A phenylalanine sits beside a proline in a loop of the probable transcription termination protein NusA from a Candidatus Woesearchaeota archaeon, forming a greasy patch among lysines and arginines. This is the site for our 63-residue, three-helix minibinder. Nothing here has been made or assayed: structures and binding effects are all predictions.

Target, possibly a single domain: MKIKYDIKSMRFISIFEALTGAGVKDCFEHNDRIIFIVKKGDIKKALGVKARNVNKIEKTINKKIKIVEYSDKLEEFIRNIFFPCRIERIEKKDGTILVVPKDKHDRGKMIGKNAENLRLAEKIVKRFFNDVKEIKIPKNF

Starting binder: MTKEELLEMASYVIAYYKQGYFGDPPKNDDEFIKEVLKVLRDYGGTNVTEQDVADAYKEIKKQ

Predicted complex (target, then binder):
């Protein structure tokens, strides 16, 4: 799959990889936050010892970031996207991914203000899993 | 889970919350520490203490 990068994204990738040694699979901006999808196995390098790389990257690029570890397994990728929210189970039905949270507090975190966290999660998943149409987080569980 | 693994996981959880991705963090540090503790215990850290999380929190704040 060919991912189109603008000049800003290429710069962010270069900085990220230089600072962390982690391989970037994808990079894009969402609501003034830069999303880095890192290669499977590179999450510890990306975050660094005691997560020190997060601040270093944010200060260097003057942007907030989100780091997600890639997985070619849909359920694992969903769990990585929503980390550290607690998920009871994940079900797929006709392009809809049902993510059942452990409690209402986790549900609220997964959805976020004005559903922005849920919409970002859908955007991330759809970049790698063509048959996914939406993510739903049930109200009653 | 070793103490070193616990501290590392706690640091990751705290860093993700501080990014603001999950909305506004609790205003009270003690409440935030308890929330992080709940996550760590769910991921297998059943012997985690509030002090363990507080120590990780201090280290993250120094960065």
């Amino acid at each position: 799959m060919k991912i189109k990068y603008d000049i800003k994204s290429m710069r962010f990738i270069s900085i990220f990889e230089a600072l962390t040694g982690a391989g970037v699979k994808d990079c894009f901006e969402h609501n003034d936050r830069i999303i880095f999808i890192v290669k499977k196995g590179d999450i510890k390098k990306a975050l660094g010892v005691k997560a020190r790389n997060v601040n270093k990257i944010e200060k260097t690029i003057n942007k907030k970031i989100k780091i997600v570890e890639y997985s070619d397994k849909l359920e694992e990728f969903i769990r990585n996207i929503f980390f550290p929210c607690r998920i009871e189970r994940i079900e797929k039905k006709d392009g809809t991914i049902l993510v059942v949270p452990k409690d209402k507090h986790d549900r609220g975190k997964m959805i976020g203000k004005n559903a922005e966290n849920l919409r970002l999660a859908e955007k991330i998943v759809k970049r790698f899993f063509n048959d996914v149409k939406e993510i739903k987080i049930p109200k009653n569980f | 889970m070793t103490k070193e693994e616990l501290l590392e996981m706690a640091s990751y959880v705290i860093a993700y919350y501080k990014q603001g991705y999950f909305g506004d963090p609790p205003k009270n540090d003690d409440e935030f520490i308890k929330e992080v503790l709940k996550v760590l215990r769910d991921y297998g850290g059943t012997n985690v203490t509030e002090q363990d999380v507080a120590d990780a929190y201090k280290e993250i704040k120094k960065q």

That pair is the target's Phe83 and Pro84. Each step changes the parent, meaning the best binder so far, and is compared with it.

## Step 1: Two amides

Problem: Binder Val13 rests on target Phe83 and Pro84, and Tyr21 on target Arg33, Lys66, Asn117 and Leu120. What does p.Val13Asn + p.Tyr21Gln do?

Solution: It is predicted to be severely damaging. No reliable pose emerges, so new contacts cannot be read. Polar amides may be poor substitutes for this packing.

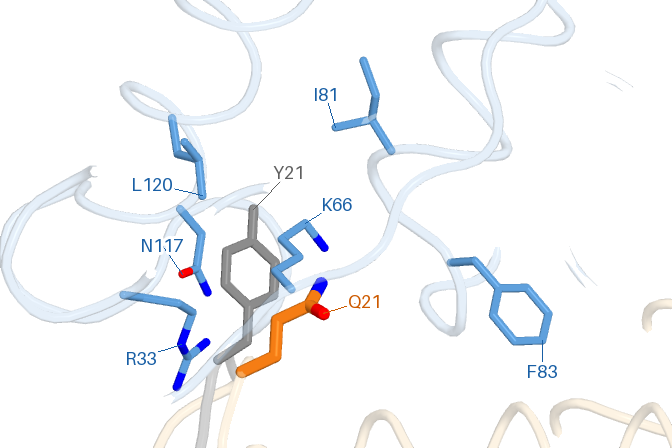
The p.Tyr21Gln site near target Arg33, Lys66 and Asn117, with the old side chain gray, the new orange and target residues blue. The close-ups each come from a single predicted structure, whose polar contacts are dashed; some don't hold up in repeat predictions, and the text doesn't count them.

## Step 2: Aromatics on helix 1

Problem: Glu8 hydrogen-bonds to the target's Lys50 backbone, while Tyr17 touches target Pro84 and hydrogen-bonds to Lys109. How does p.Glu8Phe + p.Tyr17Trp fare?

Solution: Predicted affinity decreases. Phe8 meets target Ile43, Lys44 and Leu47, and Trp17 lies against Lys109. Both hydrogen bonds disappear, which may outweigh the added packing.

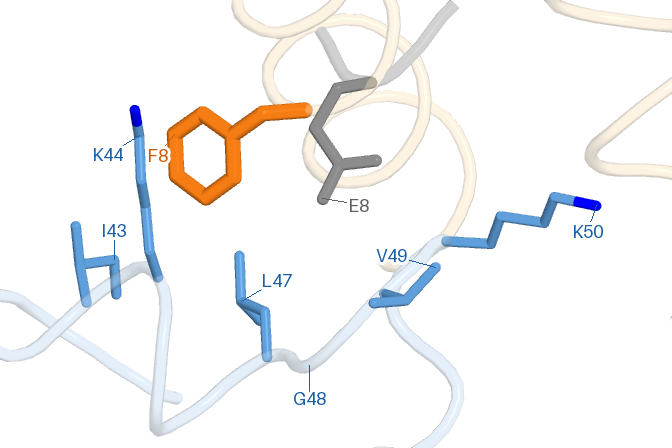
The p.Glu8Phe change with target Ile43, Lys44, Leu47 and Lys50.

## Step 3: Two glutamates

Problem: Asp42 touches target Arg86 and pairs with Lys102; Ile60 has no stable contact. What follows from p.Asp42Glu + p.Ile60Glu?

Solution: The design ranks lower. Glu42 keeps the salt bridge and Glu60 grazes target Lys50, but binder Tyr16 and Tyr17 leave Pro84, possibly reflecting a shifted fit.

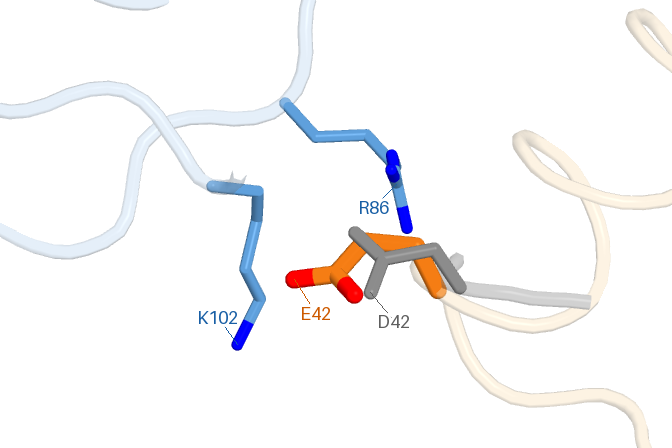
The p.Asp42Glu change with target Arg86 and Lys102.

## Step 4: Leucine and proline

Problem: Ala15 and Lys18 only brush target Ala51 and Lys64, respectively. What about p.Ala15Leu + p.Lys18Pro?

Solution: It is predicted to bind worse. Leu15 packs against Ala51, but binder Tyr16 loses target Phe83 and Pro84. Pro18 makes no lasting contact and, lacking a backbone NH, may distort helix 1.

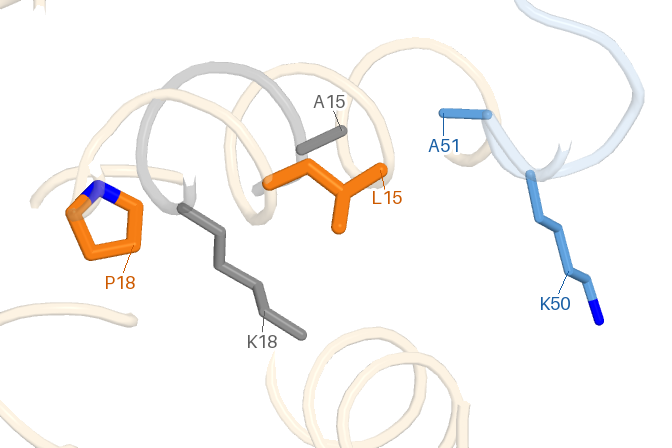
The p.Ala15Leu + p.Lys18Pro changes with target Lys50 and Ala51.

## Step 5: A hydroxyl and a charge reversal

Problem: Phe22 contacts target Pro84, Cys85 and Lys109. Glu35 hydrogen-bonds to target His105 and pairs with Lys109. How does p.Phe22Tyr + p.Glu35Lys rank?

Solution: Far lower, with no trustworthy pose. Placing a lysine near the target's Lys109 could create repulsion, although the added hydroxyl may also matter.

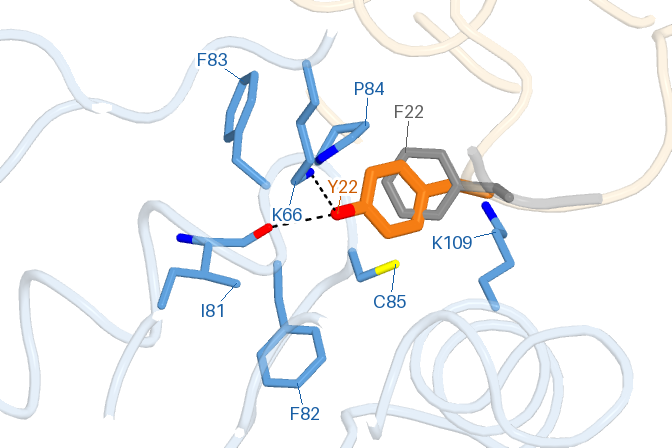
The p.Phe22Tyr site with target Pro84, Cys85 and Lys109.

## Step 6: An acid and an indole

Problem: Gln19 touches target Val54 and bonds through its backbone to Arg33. Tyr43 touches target Phe83 and hydrogen-bonds to the Cys85 backbone. What does p.Gln19Glu + p.Tyr43Trp do?

Solution: Predicted affinity falls. Glu19 gains a salt bridge to target Lys64 but approaches Glu58, which may repel it. Trp43 keeps Phe83 and drops the hydrogen bond.

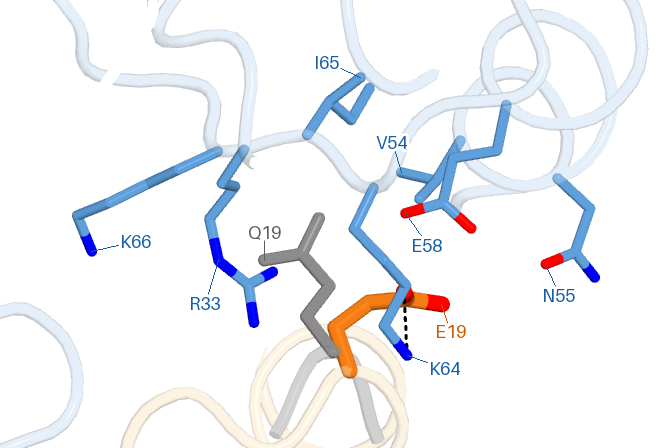
The p.Gln19Glu change with target Val54, Glu58 and Lys64.

## Step 7: Two aliphatic side chains

Problem: Ala15 skims target Ala51, and Tyr43 engages target Phe83 and Cys85. How does p.Ala15Val + p.Tyr43Leu fare?

Solution: It is predicted to be advantageous and becomes the parent. Val15 packs against target Ala51 and Val54, and binder Gln19 gains a hydrogen bond to Glu58. Leu43 has no steady contact, so the tyrosine's appear dispensable. Valine plausibly fills a small nonpolar gap, though neither change is isolated.

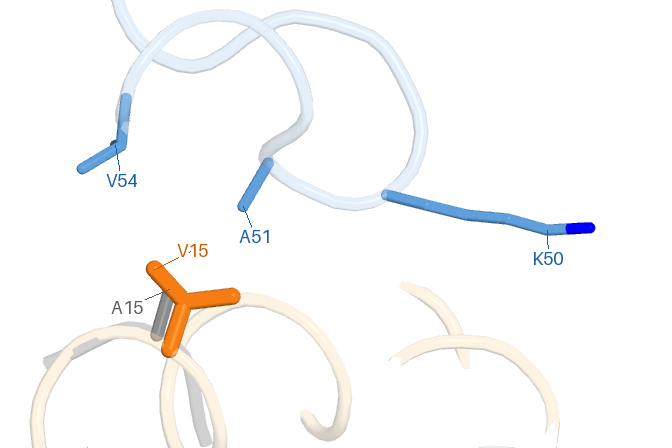
The p.Ala15Val change with target Lys50, Ala51 and Val54.

## Step 8: Positions 8, 21 and 39

Problem: Glu8 contacts target Val49 and Lys50, Tyr21 contacts target Arg33, Lys66 and Asn117, and Val39 touches target Pro84. What comes of p.Glu8Asn + p.Tyr21Ser + p.Val39Tyr?

Solution: The design is predicted to bind worse. Tyr39 adds target Arg86, but Asn8 and Ser21 keep only hydrogen bonds involving backbone atoms. Binder Tyr16 also loses Leu47 and Pro84, so thinner packing may be responsible.

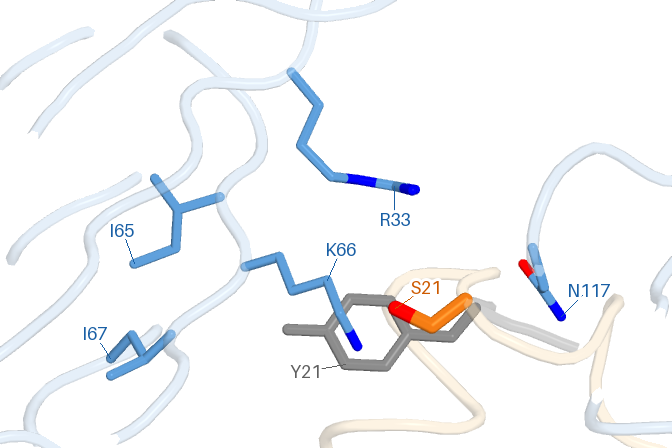
The p.Tyr21Ser change with target Arg33, Lys66 and Asn117.

## Step 9: Positions 21 and 39

Problem: With Glu8 left alone, Tyr21 on target Arg33 and Lys66, and Val39 on target Pro84, what does p.Tyr21Ser + p.Val39Tyr do?

Solution: It also ranks below the parent, so Asn8 is not the whole explanation for step 8. Tyr39 spans target Phe83, Pro84 and Arg86, while Ser21 only grazes Arg33 and Ile65. In this background, the new ring seems not to repay the lost one.

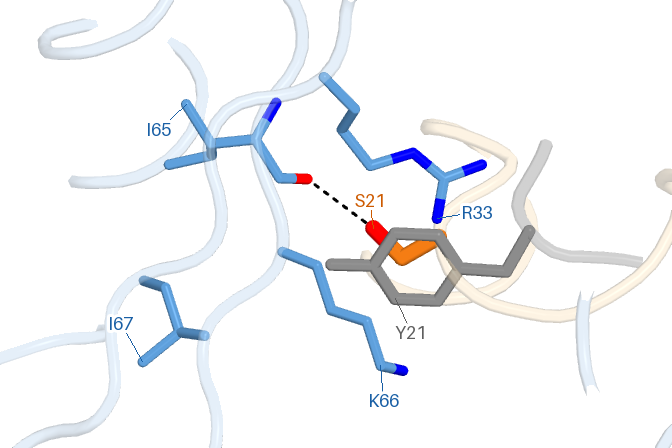
The p.Tyr21Ser change with target Arg33, Ile65 and Lys66.

## Step 10: Moving the tyrosines

Problem: Tyr16 touches target Leu47, Phe83 and Pro84 and bonds to the Ile67 backbone. Val39 meets target Pro84, and Asp42 target Arg86 and Lys102. What about p.Tyr16Met + p.Val39Tyr + p.Asp42Tyr?

Solution: It is predicted to be tolerated, ranking about level, and the parent stays. Met16 gives up Leu47 and Ile67. Tyr39 adds Phe83 and Arg86, while Tyr42 hydrogen-bonds to target Arg79 and the Ile87 backbone. Gains and losses may cancel.

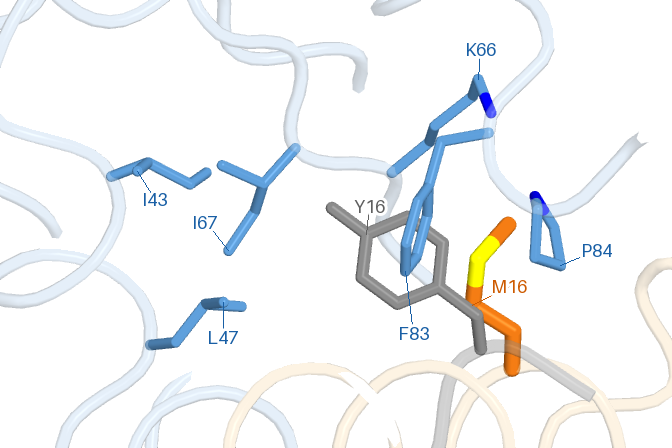
The p.Tyr16Met change with target Leu47, Ile67, Phe83 and Pro84.

## Step 11: Arginine and leucine

Problem: Leu6 has no stable target contact, and Asp42 engages target Arg86 and Lys102. How does p.Leu6Arg + p.Asp42Leu rank?

Solution: Far lower. Leu42 touches Arg86 but, unlike tyrosine, offers no hydrogen bonds in place of the salt bridge. Arg6 stays off the target and might disturb the binder's own fold.

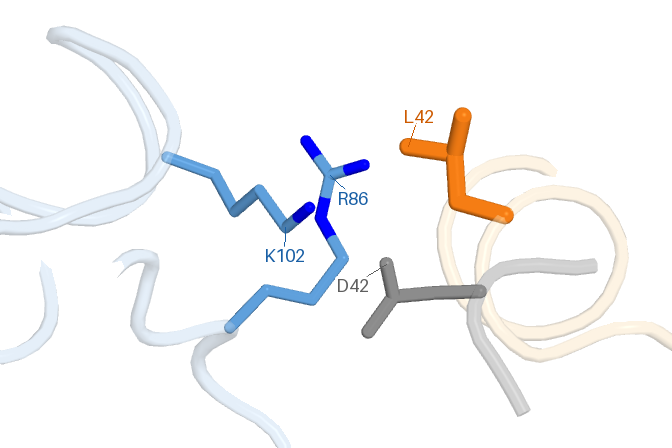
The p.Asp42Leu change with target Arg86 and Lys102.

## Step 12: Positions 21, 39 and 42

Problem: Tyr21 lies on target Arg33 and Lys66, Val39 on target Pro84, and Asp42 by target Arg86 and Lys102. What does p.Tyr21Ser + p.Val39Tyr + p.Asp42Tyr do?

Solution: Predicted affinity increases, and all three changes carry forward. Ser21 makes little contact, and Tyr39 covers Phe83, Pro84 and Arg86. Tyr42 packs against target Arg86, Ile87 and Lys102 and hydrogen-bonds to Arg79 and the Ile87 backbone.

Only p.Asp42Tyr separates this design from step 9, so it earns the credit in this background. Its ring probably suits the long stems of the basic side chains while its hydroxyl finds polar partners.

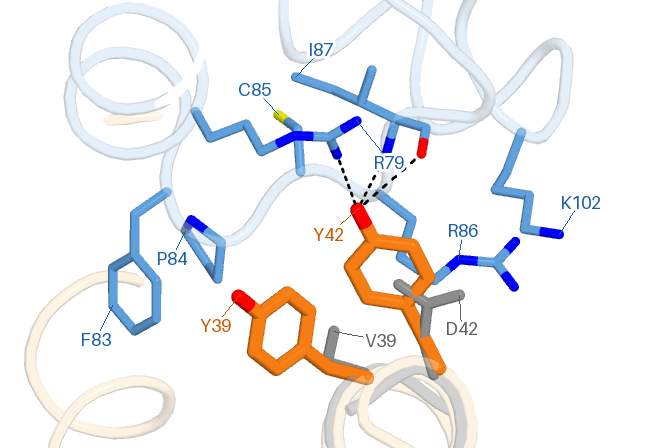
The p.Asp42Tyr + p.Val39Tyr changes with target Arg79, Phe83, Pro84, Arg86, Ile87 and Lys102.

## Step 13: Along helix 1

Problem: Glu8 contacts target Val49 and Lys50, and Tyr12 target Leu47, Ala51 and Phe83. Gln19 touches target Val54 and hydrogen-bonds with Glu58, Lys64 and Ile65. What follows from p.Glu8Asn + p.Tyr12Ile + p.Gln19Leu?

Solution: Predicted affinity drops sharply. Ile12 keeps the same neighbors, but Asn8 hardly reaches Lys50, and Leu19 packs against Val54 and Glu58 without hydrogen bonds. Losing these polar links probably contributes.

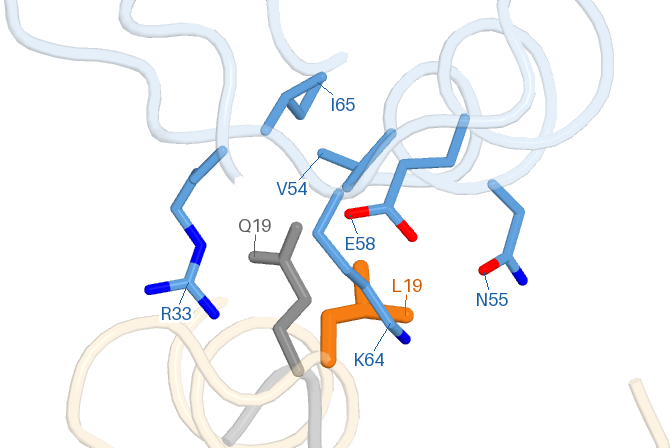
The p.Gln19Leu change with target Val54, Glu58, Lys64 and Ile65.

## Step 14: Positions 8 and 22

Problem: Glu8 sits against target Val49 and Lys50, and Phe22 against target Pro84, Cys85 and Lys109. How does p.Glu8Asn + p.Phe22Pro fare?

Solution: It is predicted to bind much worse. Asn8 keeps the Lys50 backbone bond but loses Val49, and Pro22 touches only target Asn117. Binder Tyr12, Tyr16 and Gln19 also shed contacts, suggesting that helix 1 sits less well.

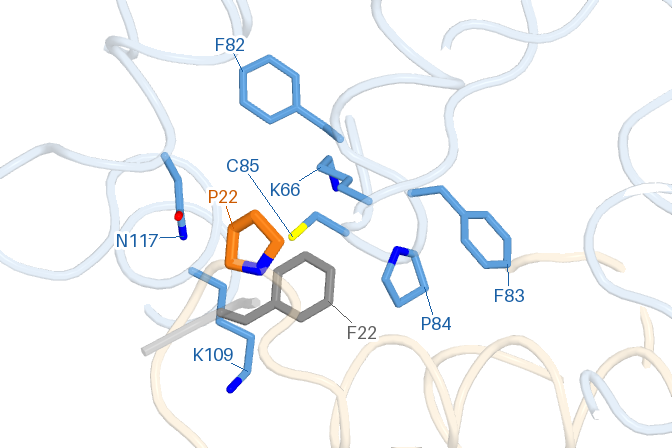
The p.Phe22Pro change with target Pro84, Cys85, Lys109 and Asn117.

## Step 15: Isoleucine and alanine

Problem: Tyr12 covers target Leu47, Ala51 and Phe83, while Gly20 brushes target Arg33. What about p.Tyr12Ile + p.Gly20Ala?

Solution: The pair is predicted to be strongly damaging. Ile12 misses Ala51, Ala20 has no steady contact, and binder Gln19 loses target Val54 and Lys64. Isoleucine may fill the space poorly, or the loop may need glycine's flexibility.

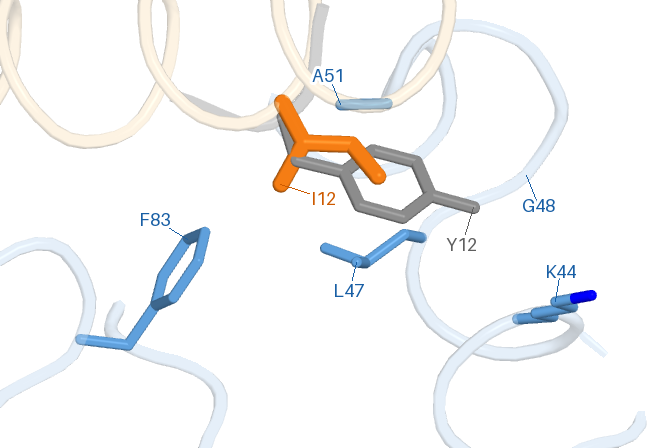
The p.Tyr12Ile change with target Leu47, Ala51 and Phe83.

## Step 16: Three polar side chains

Problem: Glu8 meets target Val49 and Lys50, Tyr12 target Leu47, Ala51 and Phe83, and Tyr42 target Arg79, Arg86, Ile87 and Lys102. How does p.Glu8Gln + p.Tyr12His + p.Tyr42Lys rank?

Solution: Far lower, without a dependable pose. Lysine among the target's basic residues is a likely liability, and histidine may be too polar for the patch at position 12.

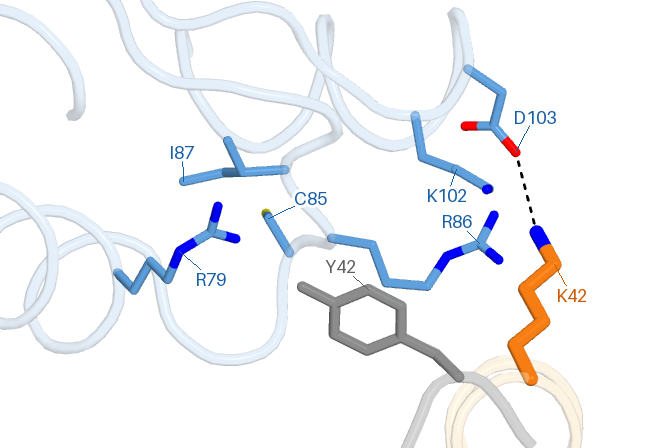
The p.Tyr42Lys site with target Arg79, Arg86 and Lys102.

## Step 17: Positions 11 and 22

Problem: Ser11 touches target Lys50, and Phe22 target Pro84, Cys85 and Lys109. What does p.Ser11Ala + p.Phe22Pro do?

Solution: It is predicted to bind better, and both changes are kept. Ala11 stays on Lys50, and Pro22 contacts Cys85, Lys109 and Asn117. Binder Ser21 gains a hydrogen bond to target Lys66 and Tyr16 regains Pro84, though Glu35 loses its salt bridge.

Step 14 also had Pro22, so its effect seems to depend on keeping Glu8, adding Ala11, or both. Alanine may steady the helix while proline stiffens the loop.

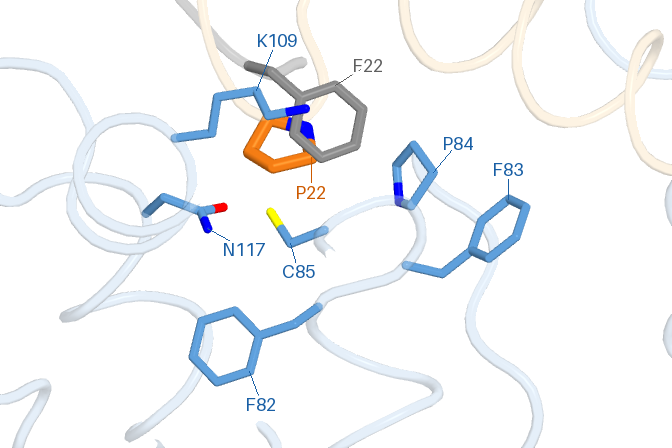
The p.Phe22Pro change with target Cys85, Lys109 and Asn117.

## What the predictions favor

The best design comes from step 17. It ranks far above the start, has a confidently modelled interface, and carries p.Ser11Ala + p.Ala15Val + p.Tyr21Ser + p.Phe22Pro + p.Val39Tyr + p.Asp42Tyr + p.Tyr43Leu.

Final binder: MTKEELLEMAAYVIVYYKQGSPGDPPKNDDEFIKEVLKYLRYLGGTNVTEQDVADAYKEIKKQ

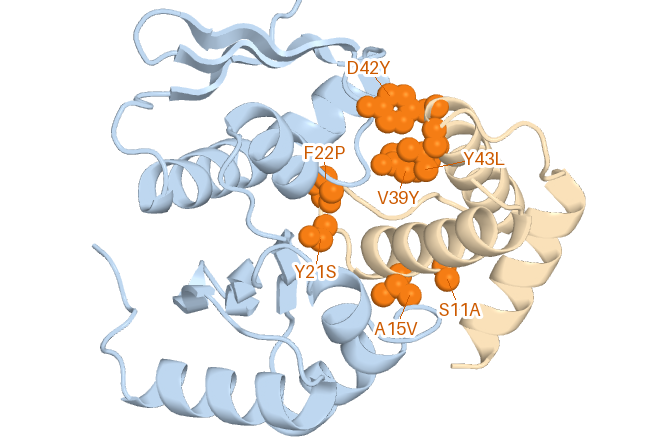
The final complex, with the target pale blue, the binder pale orange and side chains differing from the start as orange spheres.

The predictions favor nonpolar and aromatic cover over the target's Phe83 and Pro84, supplied by binder Met9, Tyr12, Val13, Tyr16, Tyr17 and Tyr39. Compact side chains suit the neighboring stretch, with Ala11 against target Lys50 and Val15 against target Ala51 and Val54. The best-supported single choice is tyrosine at binder position 42, combining packing and hydrogen bonds among target Arg79, Arg86, Ile87 and Lys102.

Around the edge, the models favor keeping binder Glu8 by target Lys50, a neutral hydrogen-bonding Gln19 by target Glu58, and Glu35 by target His105. Serine and proline fit at binder positions 21 and 22, but only in the right company.

They disfavor lysine at binder positions 35 and 42, a polar residue at 13, proline within helix 1, and replacing Glu8 or Tyr12. Those changes all came with others, so each is a caution drawn from combinations.